# Nanobody candidates against a tubulin/FtsZ GTPase domain

A lone glutamate gives this site its character: it sits on a target strand whose other residues are uncharged and mostly greasy. The target was a tubulin/FtsZ GTPase domain-containing protein from unclassified Burkholderiales, a member of a family known for binding GTP and assembling into filaments. The binder was a nanobody, a single antibody domain. Every pose and every verdict on binding below came from a structure prediction model's own judgment of the interface; nothing was measured.

Target sequence: MADTEMVILVAGLGGGTGSGVTPIMARLARAAGALTVATVVTPFEFEGEARSRTADTAIHHLKREADLLVRFSNQELMEATGDGIDQGKFFDLQNQRIAACLCELMNGNANAART

Starting nanobody: QVQLQESGGGLVAAGGSLRLSCAASGNTFNIYYMGWYRQAPGKERELVASISIDGSTIYADSVKGRFTISRDNAKNTVYLAMASLKPEDTAVYYCAALRITINYGAIPIIRIKQYWGQGTQVTVSS

A model of the two together, with the target as the first chain:
């Protein structure tokens, strides 16, 4: 039975660092033989179109560079909650969704030999 | 690199008991989970039990109440106490370890690496 490796990248997109670095790191991790998962958060519309386009560009690259892309949109969550939700509660909810996804990914890796 | 060595397998009559051990050596930094899988001839390998560094355990339904996993973190050793053994428990038992590391830099990176032992045979005669 062969040893296996998974790399999970966690990034907010829309700024220069997260958007620029994440696809590069995904490519390097995959080239090193790891199953590569990019878990990303995209910005609100109110942060401006430039930030949204920067995030979209990074996602375009990540679709090619990572084995799996998991996207969490701040804008979509805001629209789904449907009210003037408290900022602290909003980010707690998003963090809970991300943590649940990461737990599922880690548990799936622990069970990989079962298939 | 981590090396895993199983011991304690053998032949036992149905209803009997065995205790498996697995010692991890080499670079054991950040080994978060240790556990046991088994593979019977012609079957897929299945998770039997796992234990985290903080003592949280998971058992397959088929072994609950009969098997107990435990861990000595100081020795990087995991044990599987098997009681009330059945012929259906006959399999090669593999130790597994899961390293989880978080590297911080421009972005957080979580690395997850799984290691396997060579296996130890458990045979339960009817």
């Amino acid at each position: 039975m062969a040893d296996t490796e998974m790399v999970i990248l966690v990034a907010g997109l829309g700024g220069g660092t997260g958007s620029g670095v994440t696809p590069i790191m995904a490519r390097l991790a995959r080239a090193a033989g790891a199953l590569t998962v990019a878990t990303v958060v995209t910005p609100f519309e109110f942060e401006g179109e430039a930030r949204s386009r920067t995030a979209d560009t990074a996602i375009h690259h990540l679709k090619r560079e990572a084995d799996l892309l998991v996207r969490f949109s701040n804008q979509e969550l805001m629209e789904a909650t449907g009210d003037g939700i408290d900022q602290g509660k909003f980010f707690d909810l998003q963090n809970q969704r991300i943590a649940a996804c990461l737990c599922e990914l880690m548990n799936g890796n622990a069970n990989a030999a079962r298939t | 690199q981590v090396q895993l060595q199983e011991s304690g397998g053998g032949l036992v009559a149905a209803g009997g008991s065995l205790r498996l051990s697995c010692a991890a050596s080499g670079n054991t930094f950040n080994i978060y989970y240790m556990g046991w899988y088994r593979q019977a001839p012609g079957k897929e390998r299945e998770l039997v039990a796992s234990i985290s560094i903080d003592g949280s355990t998971i058992y397959a339904d088929s072994v609950k109440g009969r098997f107990t996993i435990s861990r000595d973190n100081a020795k990087n050793t995991v044990y599987l106490a098997m009681a009330s053994l059945k012929p259906e428990d006959t399999a090669v038992y593999y130790c597994a370890a899961l390293r989880i590391t978080i590297n911080y830099g421009a972005i957080p990176i979580i690395r997850i690496k799984q290691y396997w032992g060579q296996g130890t045979q458990v045979t339960v005669s009817s």

Numbers run sequentially along each chain as shown, not by an antibody scheme. The glutamate is the target's Glu5, in the strand from Thr4 to Ala11. In the starting model, the nanobody's long CDR3 loop lay along this strand, with backbone hydrogen bonds from Pro108, Ile110, Ile112 and Gln114 to the target's Val10, Ile8, Met6 and Thr4. Arg111 of the binder formed a salt bridge with Glu5. Two target helices flanked the strand: one carrying Val21, Thr22 and Met25, the other running from Leu102 to Asn111. The chain's last residues, Ala112 to Thr115, lay close by.

## Candidate 1: p.Ile107Leu

Against the current lead, here the starting design, the p.Ile107Leu variant was predicted to lose on affinity. Ile107 sits in CDR3, where it packed on the target's Leu9, Thr22 and Met25, between strand and helix. With leucine there, the model gave no placement firm enough to read contacts from. Leucine is just as greasy and has the same number of atoms, so the likely problem was its different branching. The lead kept Ile107.

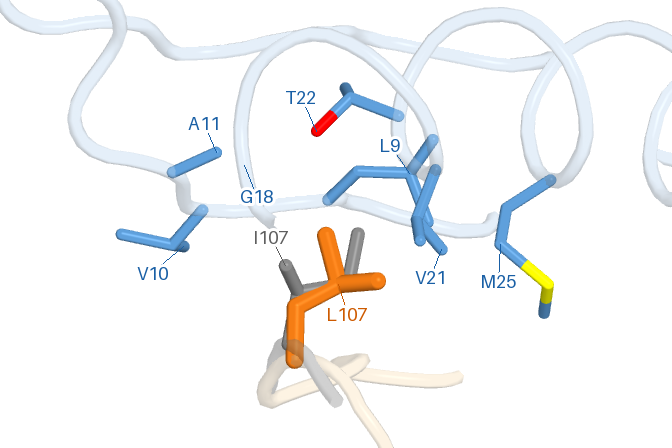
Close-up of p.Ile107Leu, with the old side chain gray, the new one orange and the target's residues, including Leu9, Val21, Thr22 and Met25, blue. Here and below, any dashes link polar atoms that lie close in one sampled model; only those that persist from model to model count as bonds in the text.

## Candidate 2: p.Ile107Thr

The p.Ile107Thr variant was a drop, predicted to bind the target worse. The same CDR3 residue was replaced, this time by a smaller side chain bearing a hydroxyl. Again the isoleucine's packing on Leu9, Thr22 and Met25 had no dependable counterpart in the new model. Threonine branches at the same point as isoleucine but is shorter and more polar, which suggests that this spot needs greasy bulk as well as the right shape. Ile107 stayed.

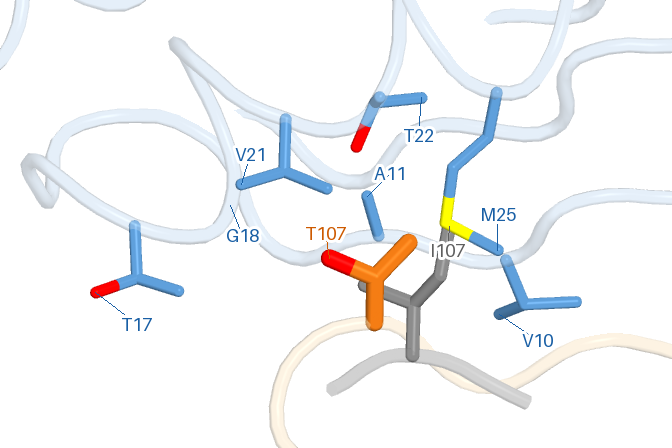
Close-up of p.Ile107Thr beside the target's Val21, Thr22 and Met25.

## Candidate 3: p.Lys113Glu

Outcome of p.Lys113Glu: the replacement was predicted to destabilize the complex with the target. Lys113, near the end of CDR3, had lain against the target's Glu5, with opposite charges side by side. Glutamate reversed the binder's charge, and the interface could no longer be modelled with confidence. Repulsion between two acids is the probable reason. Lys113 was retained.

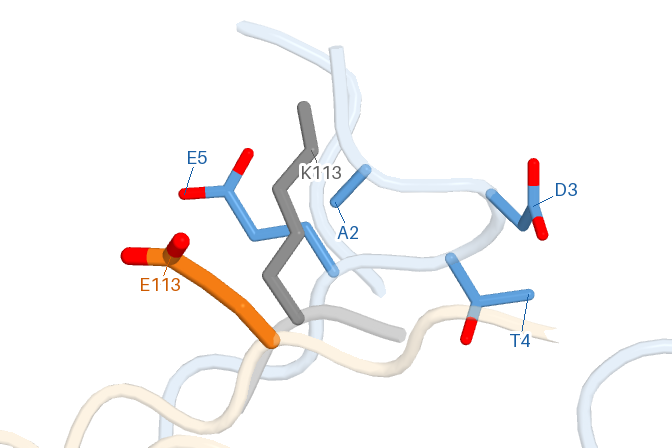
Close-up of p.Lys113Glu beside the target's Asp3, Thr4 and Glu5.

## Candidate 4: p.Ile110Arg + p.Tyr115Glu

Incorporating p.Ile110Arg + p.Tyr115Glu was predicted to reduce affinity. Both residues belong to CDR3. Ile110 shared backbone hydrogen bonding with the target's Ile8, and Tyr115 packed on the target's Asp3. Neither new side chain received a trustworthy position. Arginine brought charge to a largely greasy stretch and glutamate brought a negative charge close to Asp3, so either could have done harm; the pair does not show which did. Neither was carried forward.

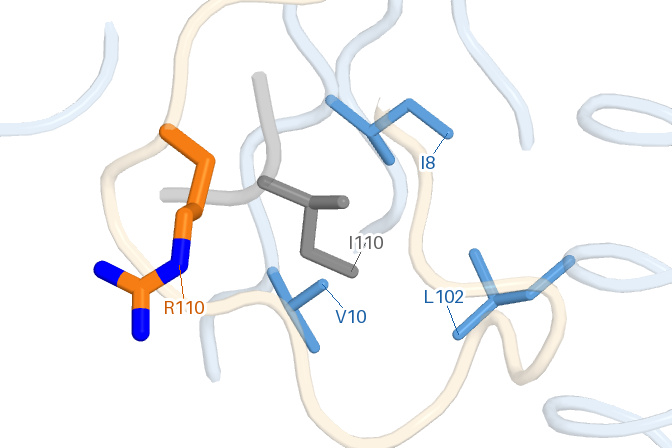
Close-up of p.Ile110Arg, from the candidate that also carried p.Tyr115Glu, laid onto the earlier design's pose beside the target's Ile8, Val10 and Leu102.

## Candidate 5: p.Gln114Arg

Carrying p.Gln114Arg, the complex with the target was predicted to be about as stable as the current lead. Gln114, late in CDR3, paired backbone to backbone with the target's Thr4, while its side chain packed on Ala110 and hydrogen-bonded to that residue's backbone. Arginine kept the Thr4 pairing, but its side chain bonded to the backbone of Met106 instead, and the packing on Ala110 disappeared. One polar contact probably made up for the other. With no gain predicted, glutamine remained.

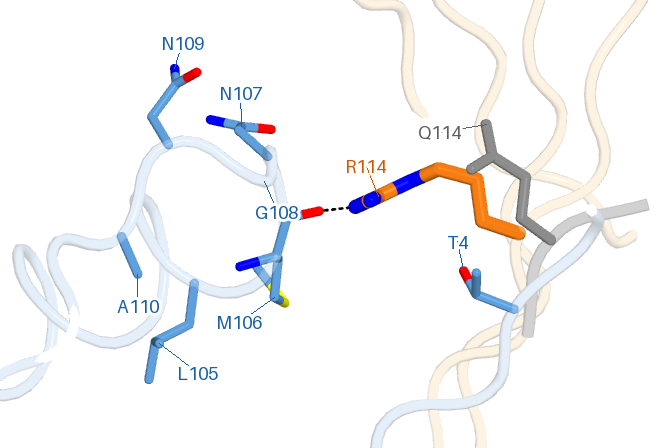
Close-up of p.Gln114Arg beside the target's Thr4, Met106 and Ala110.

## Candidate 6: p.Tyr33Trp + p.Leu98Gln

Against the current lead, the p.Tyr33Trp + p.Leu98Gln variant was predicted to win on affinity. Residue 33 lies in CDR1 and had no lasting contact with the target, either as tyrosine or as tryptophan. Residue 98 opens CDR3; its leucine had only grazed the target's Asn109, whereas the glutamine packed on Met106. That new contact is the visible difference, and glutamine's polar end may suit a helix end rich in asparagine. Still, the replacements arrived together and their shares cannot be separated. Both were carried forward, making Trp33 and Gln98 part of the new lead.

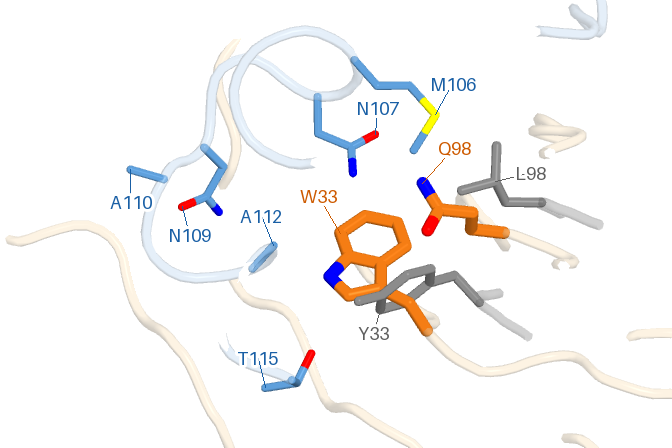
Close-up of p.Tyr33Trp + p.Leu98Gln beside the target's Met106, Asn107, Asn109 and Ala110.

## Candidate 7: p.Gln98Leu + p.Lys113Phe

The p.Gln98Leu + p.Lys113Phe variant was a drop, predicted to bind the target worse. The first replacement put back the original leucine at the start of CDR3, giving up glutamine's packing on the target's Met106. The second exchanged the lysine beside Glu5 for an uncharged aromatic ring. No reliable arrangement emerged for either. Losing the positive charge near Glu5 may have hurt, but the result cannot be assigned to one position. Gln98 and Lys113 both stayed.

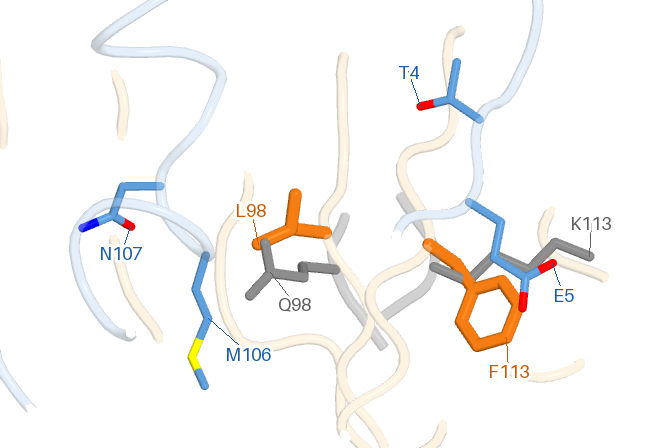
Close-up of p.Gln98Leu + p.Lys113Phe beside the target's Glu5, Met106 and Asn107.

## Candidate 8: p.Gln114Lys

Outcome of p.Gln114Lys: the replacement was predicted to stabilize the complex with the target. In this lead, Gln114 offered only its backbone pairing with the target's Thr4. Lysine kept that pairing, and its side chain also packed on Ala110 and hydrogen-bonded to the backbones of Asn109, Ala110 and Ala112. The whole pose shifted too: the binder's Trp33 now packed on Ala110, and the Tyr37 side chain bonded to the backbones of Ala110 and Asn111. Lysine's long, charged side chain probably suits this cluster of polar backbone groups, although arginine, tried in an earlier lead, had only matched glutamine. Lys114 joined the lead.

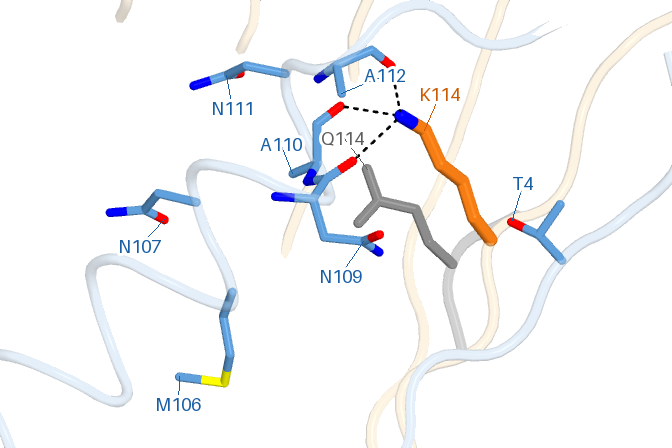
Close-up of p.Gln114Lys beside the target's Thr4, Asn109, Ala110 and Ala112.

## Candidate 9: p.Pro108Arg

Incorporating p.Pro108Arg was predicted to leave affinity about the same. Pro108, in the middle of CDR3, paired by backbone with the target's Val10 and packed on it. Arginine did both as well. Elsewhere, Ile107 gained packing on Ala11 and Lys113 on Glu5, while Tyr37 lost its bond to Asn111, Gln98 its packing on Ala110 and Lys114 its bond to Asn109. Since the backbone pairing survived, the side chain here probably matters less than the strand-like contact. The lead kept proline.

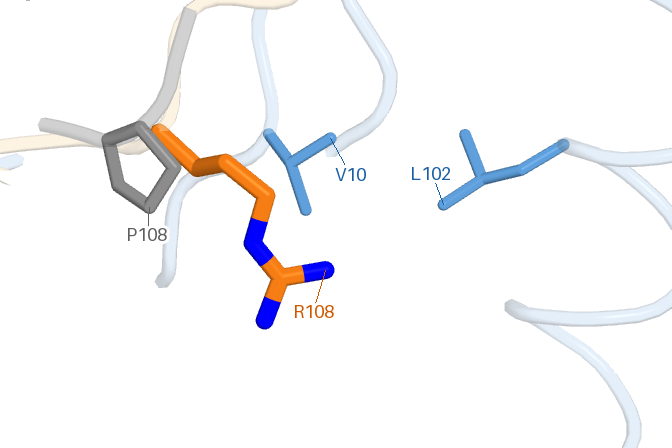
Close-up of p.Pro108Arg beside the target's Val10 and Leu102.

## Candidate 10: p.Ile100Tyr

Carrying p.Ile100Tyr, the complex with the target was predicted to be about as stable as the current lead. Ile100, early in CDR3, had only brushed the target's Met106; the larger tyrosine packed on it properly. Lys113 also regained packing on Glu5, but the backbone hydrogen bond from the binder's Trp116 to Asp3 was lost. These changes may have offset one another. Isoleucine remained in the lead.

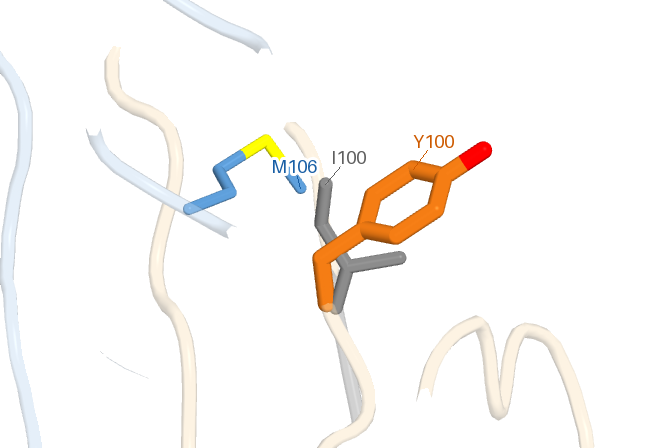
Close-up of p.Ile100Tyr beside the target's Met106.

## Candidate 11: p.Ile112Tyr

Against the current lead, the p.Ile112Tyr variant was predicted to lose on affinity by a wide margin. Ile112 is a central CDR3 residue: its backbone paired with the target's Met6, and its side chain packed on Met6, Ile8 and Met106, bridging strand and helix. With tyrosine, the model found no convincing arrangement. The bulkier, more polar ring probably did not fit a space that isoleucine filled. Ile112 was kept.

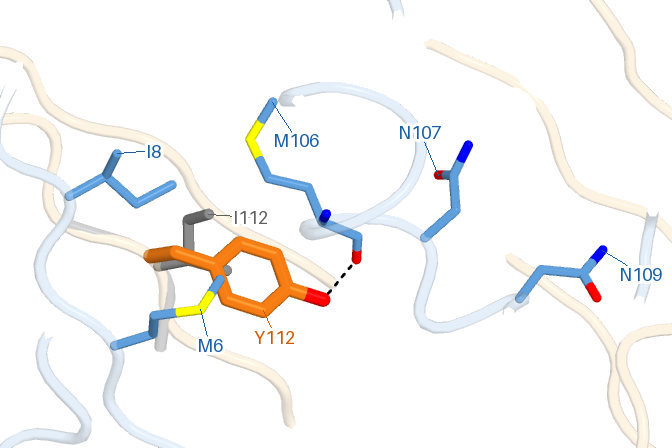
Close-up of p.Ile112Tyr beside the target's Met6, Ile8 and Met106.

## Candidate 12: p.Tyr32Arg

The p.Tyr32Arg variant was a keeper, predicted to bind the target better. Tyr32, in CDR1, had packed on the target's Met106 and hydrogen-bonded to its backbone. Arginine gave up both contacts and bonded to Asn107 instead. Trp33 also formed a hydrogen bond to Asn107, Ile100 packed on Met106, and Ile110 packed on Leu102. A long, charged side chain is a natural partner for asparagine's polar one, which may explain part of the gain. Arg32 entered the lead alongside Trp33, Gln98 and Lys114.

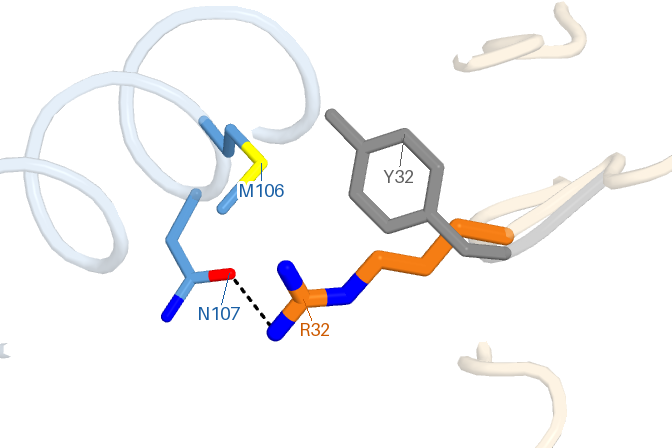
Close-up of p.Tyr32Arg beside the target's Met106 and Asn107.

## Candidate 13: p.Tyr104Asp

Outcome of p.Tyr104Asp: the replacement was predicted to destabilize the complex with the target. Residue 104 lies in CDR3 but made no lasting target contact before or after. The differences appeared next door: Ala106 lost its packing on the target's Val21, and Ile107 lost Leu9 and Thr22 while gaining Ala11. The effect was therefore probably indirect, with a small acid unable to stand in for a large aromatic ring in supporting the loop. Tyr104 stayed.

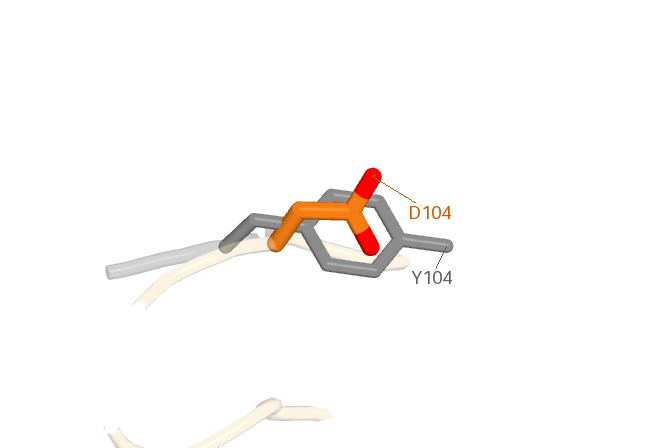
Close-up of p.Tyr104Asp, with no target residue near enough to be drawn.

## Candidate 14: p.Ala106Gly

Incorporating p.Ala106Gly was predicted to reduce affinity greatly. Ala106, in CDR3, packed its small side chain on the target's Val21. Glycine has no side chain to offer and merely skimmed Thr17. Contacts farther away also vanished: Trp33 with Ala110, Tyr37 with the backbone of Ala112, and Ser50 with Asn111. Glycine's extra flexibility may have loosened the loop, besides costing the methyl contact. The lead held on to alanine.

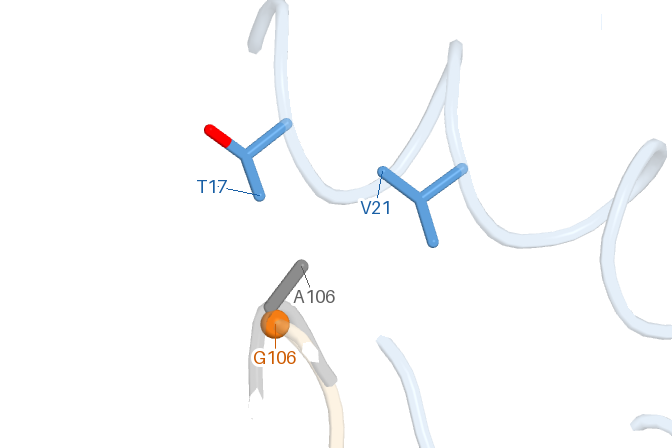
Close-up of p.Ala106Gly beside the target's Thr17 and Val21.

## Candidate 15: p.Ile100Tyr

Carrying p.Ile100Tyr, the complex with the target was predicted to be far less stable than the current lead. This replacement had been tried before Arg32 was present, and was then predicted to make little difference. Now isoleucine already packed on the target's Met106, and tyrosine packed on it as well. The contacts do not explain so large a fall; they show only that tyrosine no longer added a contact that isoleucine lacked. Ile100 was retained.

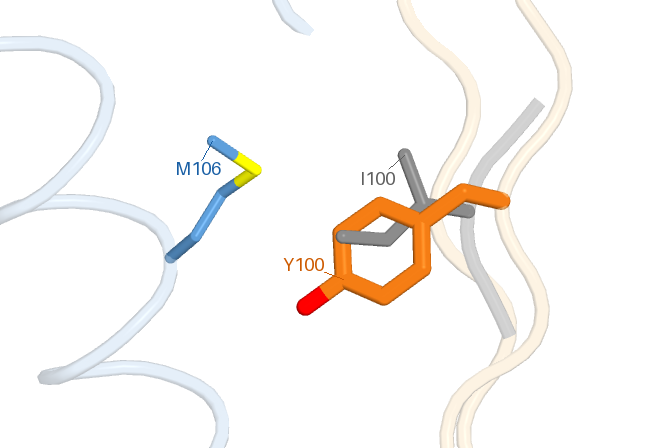
Close-up of p.Ile100Tyr, tried in the later lead, beside the target's Met106.

## Candidate 16: p.Asn103Asp + p.Pro108Ile

Against the current lead, the p.Asn103Asp + p.Pro108Ile variant was predicted to lose on affinity. Both residues are in CDR3. Residue 103 had no steady contact with the target in either form, and isoleucine at 108 preserved both the backbone pairing with Val10 and the packing on it. The losses lay elsewhere: Trp33 no longer bonded to Asn107, nor Tyr37 to the backbones of Ala110 and Ala112, though Ile107 gained Ala11. The local contacts do not say which replacement was responsible. Neither was adopted.

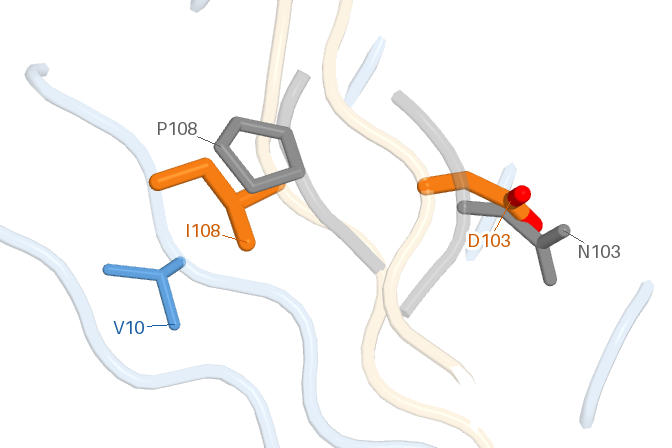
Close-up of p.Asn103Asp + p.Pro108Ile beside the target's Val10.

## The overall best

The best design was the lead formed at candidate 12. It differed from the start by p.Tyr32Arg, p.Tyr33Trp, p.Leu98Gln and p.Gln114Lys, and was predicted to bind far better than the starting nanobody, with a confidently modelled interface.

Final nanobody: QVQLQESGGGLVAAGGSLRLSCAASGNTFNIRWMGWYRQAPGKERELVASISIDGSTIYADSVKGRFTISRDNAKNTVYLAMASLKPEDTAVYYCAAQRITINYGAIPIIRIKKYWGQGTQVTVSS

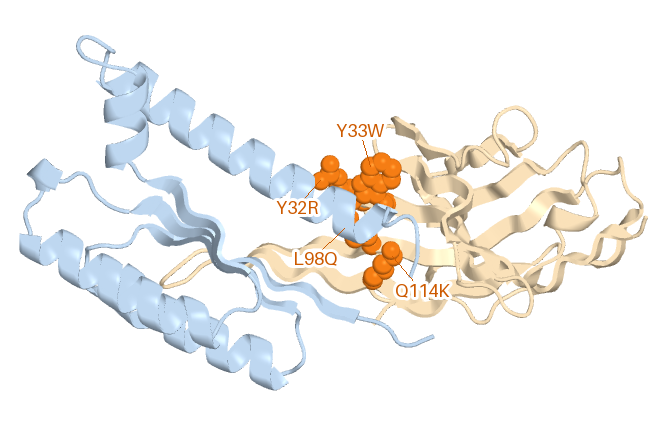
The whole final complex, with the target pale blue, the binder pale orange and the side chains that differ from the start shown as orange spheres.

## What this target wants from a binder

The predictions favor a CDR3 that pairs by backbone with the target strand from Thr4 to Val10 and places compact, greasy side chains beside it. Position 107 favors isoleucine, since both leucine and threonine lost. Position 112 also favors isoleucine, and tyrosine there was heavily penalized. Position 106 wants alanine's small methyl group rather than glycine. Position 108 seems to work mainly through its backbone: arginine was tolerated, while isoleucine was tested only alongside another replacement.

Near Glu5, positive charge looks right. Arg111 held its salt bridge in the final model and was never varied. Lys113 lost to glutamate, and phenylalanine also fared worse, though in company with a change at 98. Acids facing Glu5 or Asp3 are best avoided, with firm evidence only at 113.

Along the helix end from Met106 to Asn111, polar reach is favored. Arg32 and Lys114 each helped on their own, while arginine at 114 only tied in an earlier lead. Trp33 and Gln98 helped as a pair, so their separate worth is unknown. Position 100 is safest as isoleucine, because tyrosine went from harmless to very costly as the surrounding design changed. Finally, Tyr104 deserves protection although it touches nothing on the target: a residue can matter by supporting its neighbors.